User: This site poses a mixed chemical problem: positively charged arginines stand on a helix beside small and greasy residues, and next to them runs a strand with an exposed edge. A binder has to satisfy charge, cover the greasy surface and meet the strand all at once. The target is UPF0102 protein F2799_07665, from an Actinomycetes bacterium, and the binder is a nanobody.
Target sequence: MHRRAKLGQAGEDFALKHYETAGYSLVAQNARTRLGELDLIVTRPGVLVFVEVRTRRAGSSNPLESIDRRKALQVRRTAGQWLAANTTPSGISELRIDAVGITVDSSGHLASLECLEGAL
Starting nanobody: EVQLVESGGGTVQPGGSLRLSCEVSGTNFTIDLMGWDRQAPGKQRELVATIILGDEIVYADSVKGRFAISRDKDKNTVYLEMNNLKPEDTAVYYCDVVVLYPGRKTMTRSWGQGTQVTVSS

Folding the sequences together gives this model.
């Protein structure tokens, strides 16, 4: 089992739990498009959120430091491709792209979670 | 909020052509996605054609080779040239845009009021 894939999946699971606690439902996880992959897509009435999840081990650099302008633009383009390829109900009028930084301790437990709504 | 003004619908015979347009007006916005959806009676709304940020174009398989989407960036207007129209193209066509307002942390998806396209002999 690749350790990096397990870490990233744990981060995505923690992020999903965060949104579920806030009243969102999962639409897709690791959704692929021709332009790339979207980590997490969640929804609640009227709102669809694309979530970029960055995970590091506790004590390393801030997970969100790695999101630069080029990556932000890539995520926006990938979200657009997903919207074009998927029938979205007309009831969703607000779209958001969030960045979530996760750190995980040596035991695999959540150490910190930072959510920047609409950061991208 | 932006406002969408659609035009160009109507009734044509099979094999005919129509050109739809949708002008997006407002202040302080940029466009991430603009295009067209359609909904025939009793059917789900479906994508027809759209232009995505970075100028990638997506077409539904059913219209490839017959429809052409384009835009005039100076006027924030999207066009749909519909050629070789068939009875199954009969539907309400909706302008579909996603805009970003600088300073906001959200994007807004808006659809026009819809314009009827009817293809009948």
């Amino acid at each position: 089992m690749h350790r990096r894939a397990k870490l990233g999946q744990a981060g995505e699971d923690f992020a999903l739990k965060h949104y579920e606690t806030a009243g969102y439902s999962l639409v897709a996880q690791n959704a692929r498009t021709r332009l790339g992959e979207l980590d997490l897509i969640v929804t609640r009435p009227g709102v669809l959120v694309f979530v970029e999840v960055r995970t590091r081990r506790a004590g390393s650099s801030n997970p969100l430091e790695s999101i630069d302008r080029r990556k932000a633009l890539q995520v926006r383009r990938t979200a657009g491709q997903w919207l074009a390829a998927n029938t979205t109900p007309s009831g969703i009028s607000e779209l958001r792209i969030d960045a979530v930084g996760i750190t995980v301790d040596s035991s695999g437990h959540l150490a910190s979670l930072e959510c920047l709504e609409g950061a991208l | 909020e932006v406002q969408l003004v659609e035009s160009g619908g109507g009734t044509v015979q099979p094999g005919g052509s129509l050109r739809l347009s949708c002008e997006v007006s407002g202040t302080n916005f940029t466009i991430d996605l603009m295009g067209w959806d359609r909904q025939a009676p009793g059917k789900q709304r479906e994508l027809v054609a759209t232009i995505i940020l970075g100028d990638e174009i997506v077409y539904a398989d059913s219209v490839k080779g017959r429809f052409a989407i384009s835009r005039d960036k100076d006027k924030n207007t999207v066009y749909l040239e519909m050629n070789n129209l068939k009875p199954e193209d009969t539907a309400v066509y909706y302008c579909d845009v996603v805009v970003l307002y600088p300073g906001r942390k959200t994007m807004t998806r808006s659809w026009g009021q819809g314009t009827q396209v009817t293809v009948s002999s």
How does the starting design meet that surface?

Expert: Everything here is computed, not measured: the structures are modelled, and the rankings come from a model's score of the predicted interface. Numbering runs sequentially along each chain.

In the binder's CDR1, D32 forms a salt bridge with target R76. In CDR2, I52 covers G80 and Q81, L53 lies along L73, R76 and R77, and E56 pairs with R34 while touching L35. Framework L47 joins T50 and V58 against A84. In CDR3, V98 meets L95, K105 reaches G118, and T106 sits by E94 and R96. The backbones of M107 and R109 hydrogen-bond to those of L95 and S93, at the strand and the loop before it. M107 also rests on L95 and I97. This is the first working design.

User: Take I52H/M107F. One puts a polar ring in CDR2 where isoleucine covers G80 and Q81; the other puts an aromatic ring in CDR3 by the strand. What happens?

Expert: The mutant ranks far lower, so the working design stays. H52 keeps G80 but loses Q81, and nearby L53 lets go of both R76 and R77. F107 keeps its backbone bond to L95 and its contact with L95 and I97, and even adds R76. The larger contact at 107 doesn't rescue the pair. Histidine's polarity may suit this greasy spot poorly, but the two substitutions can't be separated here.

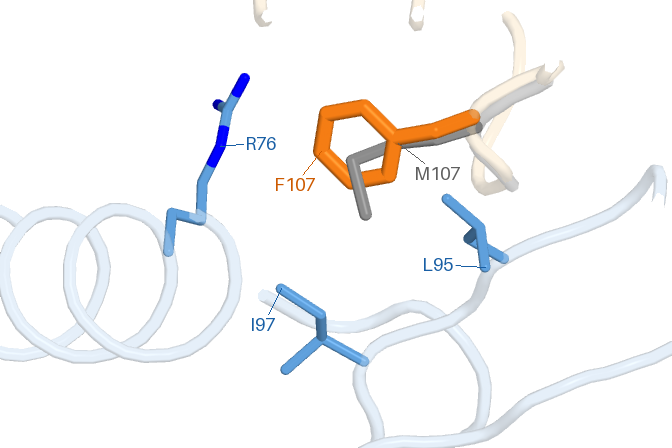
M107F beside target residues R76, L95 and I97, with the old side chain in gray, the new one in orange and the target in blue. In every panel, a dashed line is a polar contact in that particular model; only those that persist from model to model count as bonds in the text.

User: Next, T106S alone. It trims a methyl group from a CDR3 residue that lies against E94 and R96. Does that matter?

Expert: Hardly: the mutant ranks level with the working design, and the substitution isn't carried forward. S106 still touches E94 and R96 and gains a hydrogen bond to E94, while L53 loses its contact with L73. Serine keeps the hydroxyl in a smaller side chain, which may be why so little changes.

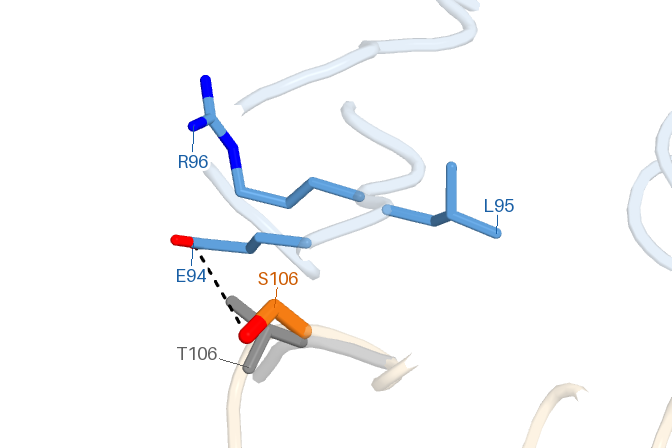
T106S beside target residues E94, L95 and R96.

User: What about I52H/K105R? Histidine comes in at the CDR2 position over G80 and Q81, and arginine replaces the CDR3 lysine that touches G118, keeping the positive charge.

Expert: It ranks far lower, and the working design is unchanged. The model doesn't settle on a reliable placement for either new side chain, so the contacts can't say which one is at fault. I52H has now appeared in two pairs that rank far lower, which casts some doubt on histidine at 52 without proving the case.

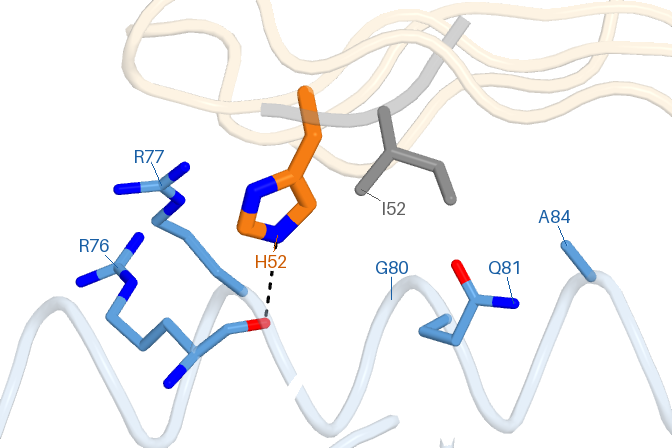
I52H beside target residues R76, R77, G80, Q81 and A84.

User: Now L33F/E56D. In CDR1, L33 only grazes G80, L83 and A84, and phenylalanine is broader. In CDR2, aspartate keeps the charge of E56 on a shorter side chain.

Expert: This mutant ranks higher and becomes the new working design. F33 settles firmly against L83 and A84, where leucine had only light contact. D56 still touches L35, but its salt bridge moves from R34 to R77. A broad aromatic ring plausibly suits the greasy helix face, and the acid still finds an arginine. Both changes look favorable, though neither is tested alone.

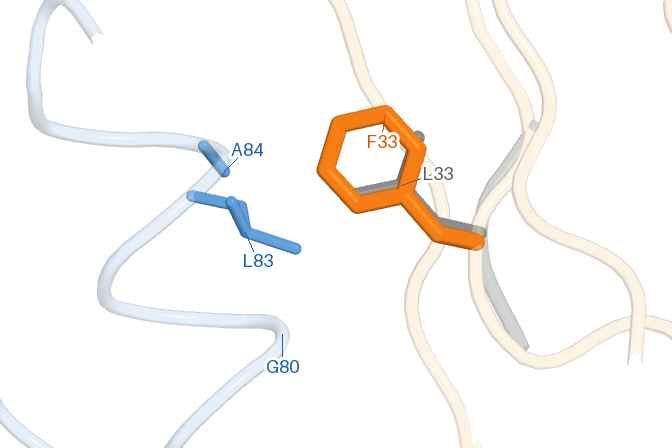
L33F beside target residues G80, L83 and A84.

User: From there, F33I/D56Q/T106Y. The CDR1 ring becomes a smaller aliphatic group, the CDR2 acid becomes a neutral amide, and CDR3 gets a large aromatic residue near E94 and R96.

Expert: The mutant ranks lower, so F33, D56 and T106 stay. I33 merely brushes G80 and L83. Q56 keeps L35 but gives up the salt bridge with R77, although neighboring D55 picks one up. Y106 looks busy, hydrogen-bonding to R44 and R96 and touching V47, E94 and R96. Those new contacts evidently don't offset the rest; weaker greasy cover at 33 may contribute, but the blame can't be divided.

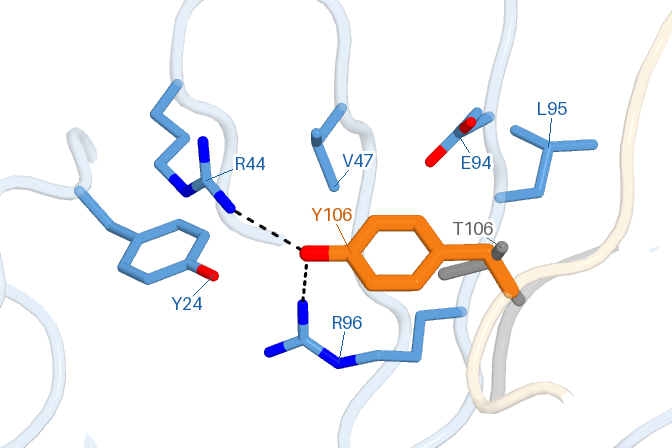
T106Y beside target residues Y24, R44, V47, E94, L95 and R96.

User: Consider G54N/D56N/L100P. G54 in CDR2 and L100 in CDR3 have only slight contact, with R77 and R76 respectively. The third substitution again takes the charge off D56.

Expert: It ranks lower, and nothing is carried forward. N54 and P100 have no lasting contact with the target. N56 holds on to L35 but can't form a salt bridge with R77, because asparagine is neutral. Two salt bridges appear elsewhere, D55 with R77 and R104 with E94, yet the mutant still falls behind. Losing the acid at 56 may be part of the reason, but the three changes came together.

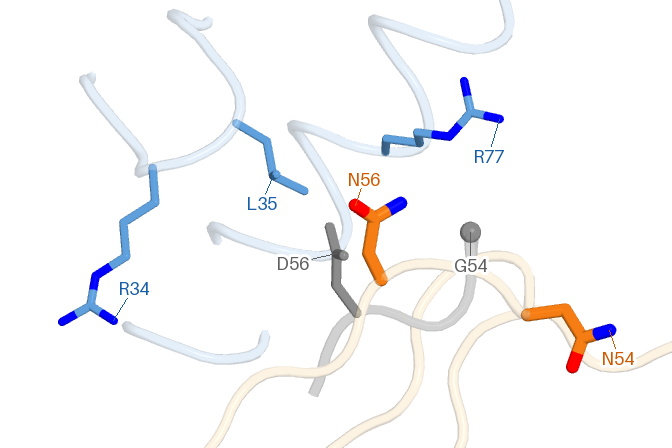
D56N and G54N beside target residues R34, L35 and R77.

User: F33R/T106S places a long, charged side chain where the CDR1 ring covers L83 and A84, and brings serine back at 106.

Expert: This one ranks lower, leaving the working design as it was. R33 hydrogen-bonds to the backbone of G80 and still touches L83, but loses A84. S106 keeps E94 and drops R96. Elsewhere K105 gains E117 and L53 loses R77. A positive charge is a doubtful fit for a greasy patch with arginines nearby. T106S made little difference alone in the starting design, so F33R is the likelier culprit, though that isn't isolated.

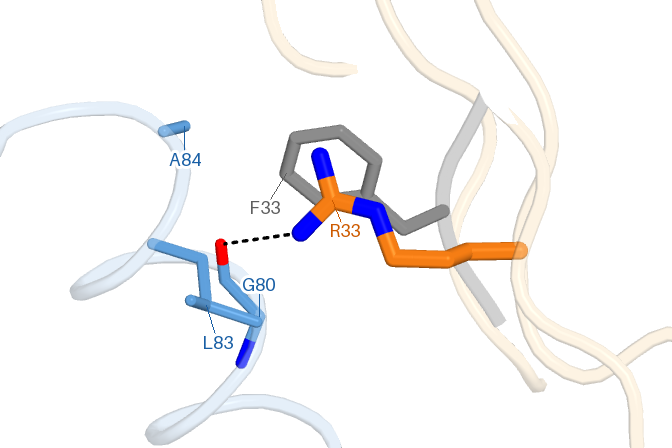
F33R beside target residues G80, L83 and A84.

User: Try D32E/V98G. Glutamate keeps the charge that pairs with R76 but is longer, while glycine removes the CDR3 side chain that lies on L95.

Expert: The pair ranks far lower and is set aside. Neither new residue is placed with any confidence, so the fate of the R76 salt bridge is unclear. Glycine has no side chain to cover L95, which may hurt, but the model can't apportion the loss.

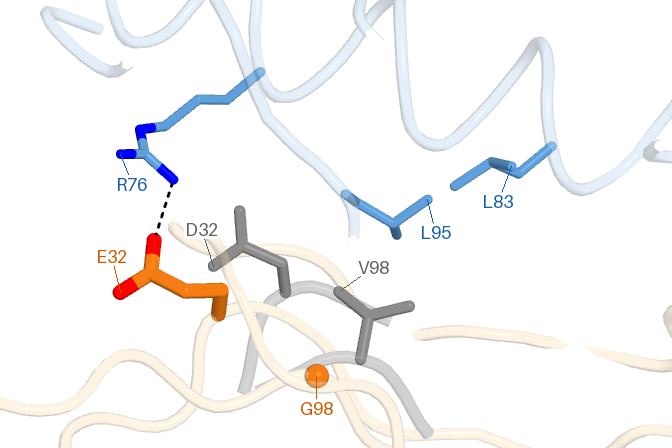
D32E and V98G beside target residues R76, L83 and L95.

User: And D32Y by itself? It gives up the negative charge facing R76 in exchange for an aromatic ring with a hydroxyl.

Expert: The mutant ranks higher, and Y32 joins the working design. The salt bridge with R76 is gone. In its place, Y32 hydrogen-bonds to the backbone of R76 and G80 and lies against both residues. Tyrosine can offer broad contact and a polar group together, which plausibly outweighs one charge pair here. As a single substitution, it earns the predicted gain outright.

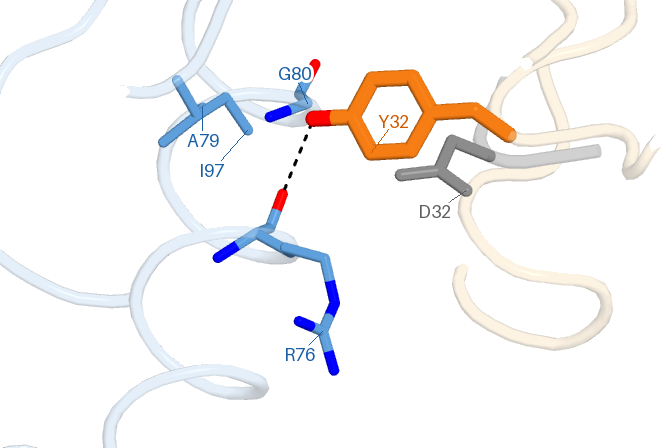
D32Y beside target residues R76, A79, G80 and I97.

User: With Y32 in place, consider F33V/L53F. The ring leaves 33 in CDR1, and a new one arrives at 53 in CDR2, where leucine rests on R76 and R77.

Expert: It ranks lower, so the working design holds. V33 barely reaches L83 and loses A84. F53 keeps both arginines and adds L73, yet the exchange doesn't pay. Valine is probably too small to cover the greasy patch as phenylalanine does, although the pair leaves F53's own effect unknown.

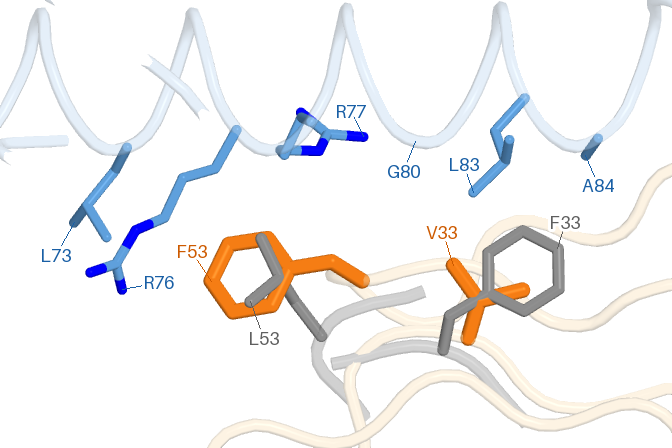
L53F and F33V beside target residues L73, R76, R77, G80, L83 and A84.

User: What does Y32S/V98I/K105T do? It shrinks the CDR1 tyrosine, adds a little greasy bulk opposite L95, and removes the CDR3 lysine's charge near E117.

Expert: It ranks far lower, and the working design keeps all three original residues. S32 has no lasting contact, so the hydrogen bonds and cover at R76 and G80 disappear. I98 still rests on L95. T105 only skims R96, E117 and G118. Contacts also shift around CDR2, and F33 loses A84. The loss of tyrosine's reach is a reasonable suspect, but not a proven one.

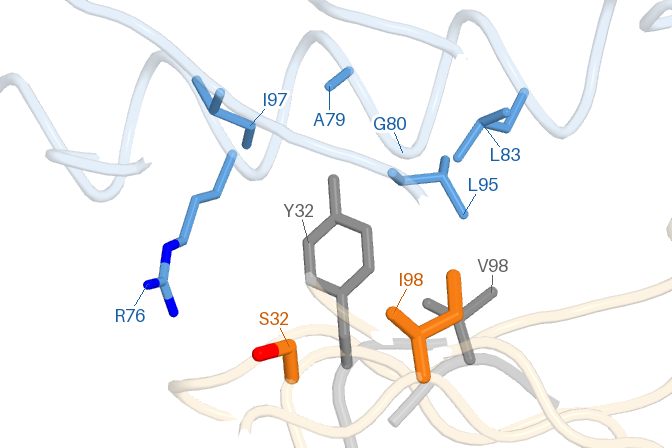
Y32S and V98I beside target residues R76, A79, G80, L83, L95 and I97.

User: I52L/L53V keeps both CDR2 positions greasy and changes only their shape and size. Is that gentle enough?

Expert: No, it ranks far lower and isn't kept. L52 still covers G80 and Q81, and V53 still touches R76 and R77, so the contacts at the altered positions don't explain the drop. Farther off, V58 loses A84 and R109 loses its side-chain contact with S93. The fit may depend on side-chain shape, but which substitution does the harm is open.

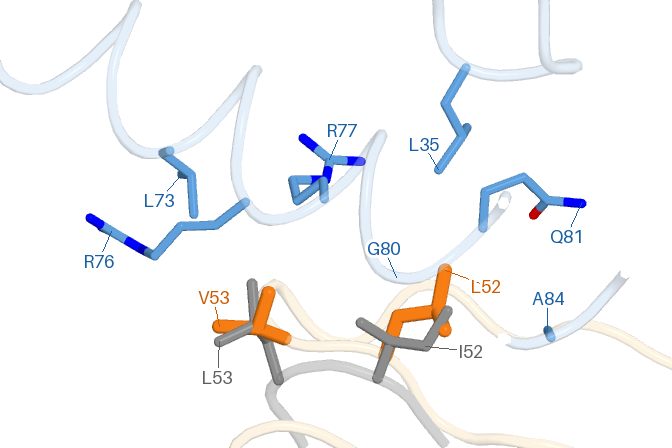
I52L and L53V beside target residues L35, L73, R76, R77, G80, Q81 and A84.

User: K105Y stands alone. It swaps a positive CDR3 side chain lying against E117 for a neutral aromatic one.

Expert: The mutant ranks lower, and K105 stays. Y105 moves its contact from E117 to G118. Lysine's positive charge suits an acidic neighbor, and tyrosine can't replace that, which may account for the drop.

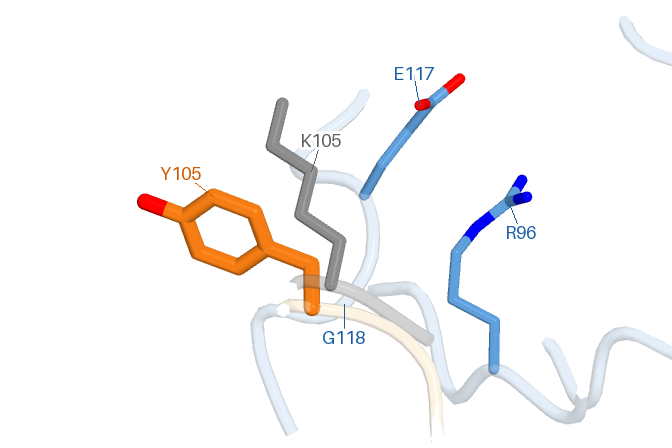
K105Y beside target residues R96, E117 and G118.

User: F33V/M107L shortens the CDR1 ring to valine again and replaces the flexible CDR3 methionine on L95 and I97 with leucine.

Expert: It ranks far lower, so neither substitution goes forward. Both new residues are placed too uncertainly to read their contacts. Valine again offers less greasy surface than phenylalanine, but M107L could be equally responsible.

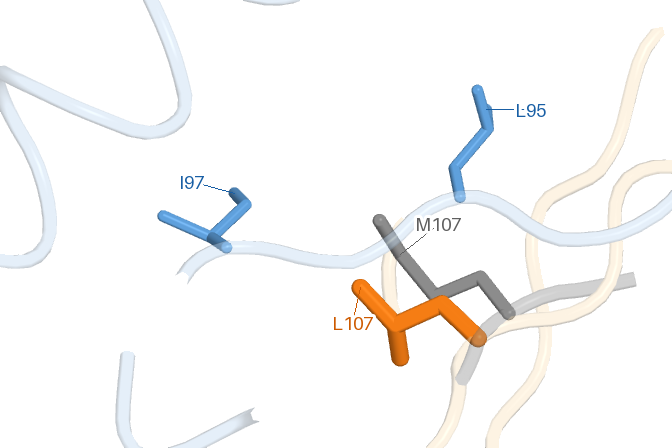
M107L beside target residues L95 and I97.

User: Now V98I/R104A/T106S. Isoleucine faces L95, alanine removes a CDR3 charge that has no lasting contact, and serine takes the place of threonine near E94.

Expert: This mutant ranks higher and becomes the working design. I98 keeps L95, and A104, like R104, touches nothing steadily. S106 hydrogen-bonds to E94 while losing R96, and R109 adds contact with L95. Removing an idle positive charge beside the target's arginines may help, but the credit belongs to the set.

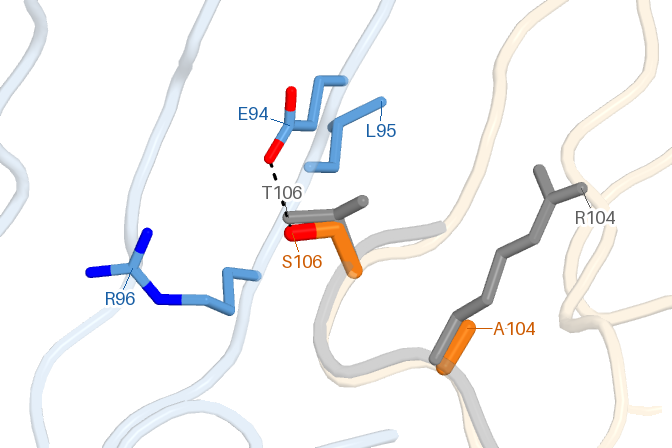
T106S and R104A beside target residues E94, L95 and R96.

User: Finally, I52L alone, in that updated background. Does leucine work over G80 and Q81?

Expert: It ranks lower, so I52 remains. L52 keeps G80 and Q81 and even adds A84, but D55 loses its salt bridge with R77. The two residues are equally greasy but differently shaped, so shape may matter, along with that lost charge pairing.

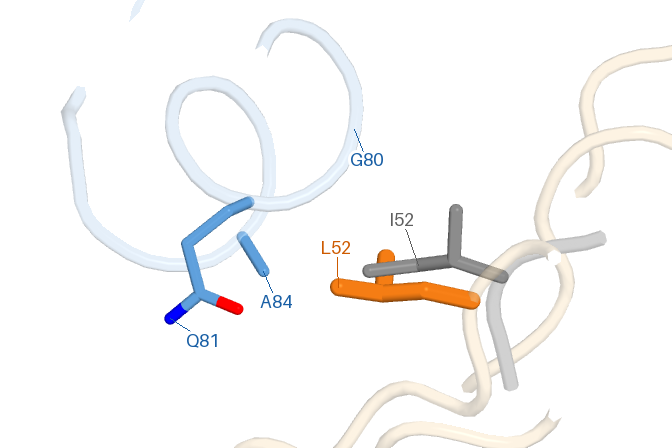
I52L beside target residues G80, Q81 and A84.

User: So which design comes out best, and what does this target want from a binder?

Expert: The best is the last working design, the one that took in V98I/R104A/T106S. It ranks far higher than the start, though real binding remains unknown.
Best design: EVQLVESGGGTVQPGGSLRLSCEVSGTNFTIYFMGWDRQAPGKQRELVATIILGDDIVYADSVKGRFAISRDKDKNTVYLEMNNLKPEDTAVYYCDVIVLYPGAKSMTRSWGQGTQVTVSS

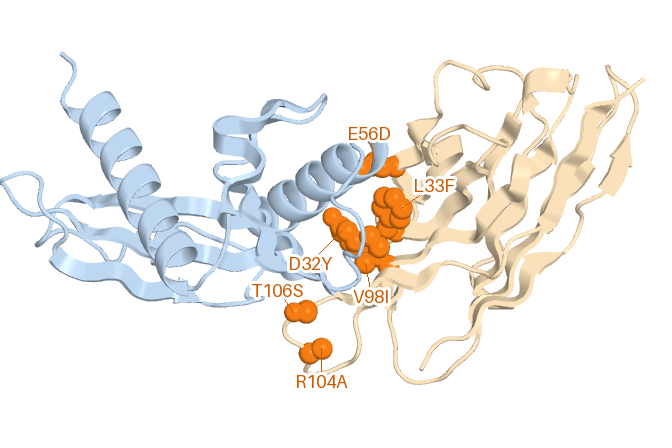
The whole final complex, with the target in pale blue, the binder in pale orange and the side chains that differ from the start as orange spheres.

The predictions favor an aromatic pair in CDR1. Y32 is the best-supported choice, touching R76 and G80 and bonding to their backbone. F33 covers L83 and A84, and every mutant replacing it with isoleucine, valine or arginine ranks lower, always alongside other changes.

In CDR2, they favor I52 over G80 and Q81: leucine alone ranks lower, and histidine appears only in mutants that fall far behind. L53 is best left as leucine, though its replacements were never isolated. An acid at 56 looks useful, since D56 and D55 both pair with R77 in the final model, and neutral versions at 56 rank lower in combination.

In CDR3, a branched greasy residue at 98 suits L95; valine and isoleucine both appear in working designs, while glycine is doubtful. K105 is worth keeping, as tyrosine alone ranks lower. A small hydroxyl residue fits at 106 beside E94. M107 should stay, with its backbone bond to L95 and its side chain on L95 and I97, although its replacements were tested only in pairs.

What to avoid, on these predictions, is thinning the greasy cover at 33, putting positive charge there, or neutralizing the acid at 56. Extra contacts alone are a poor guide: several mutants gain them and still rank lower.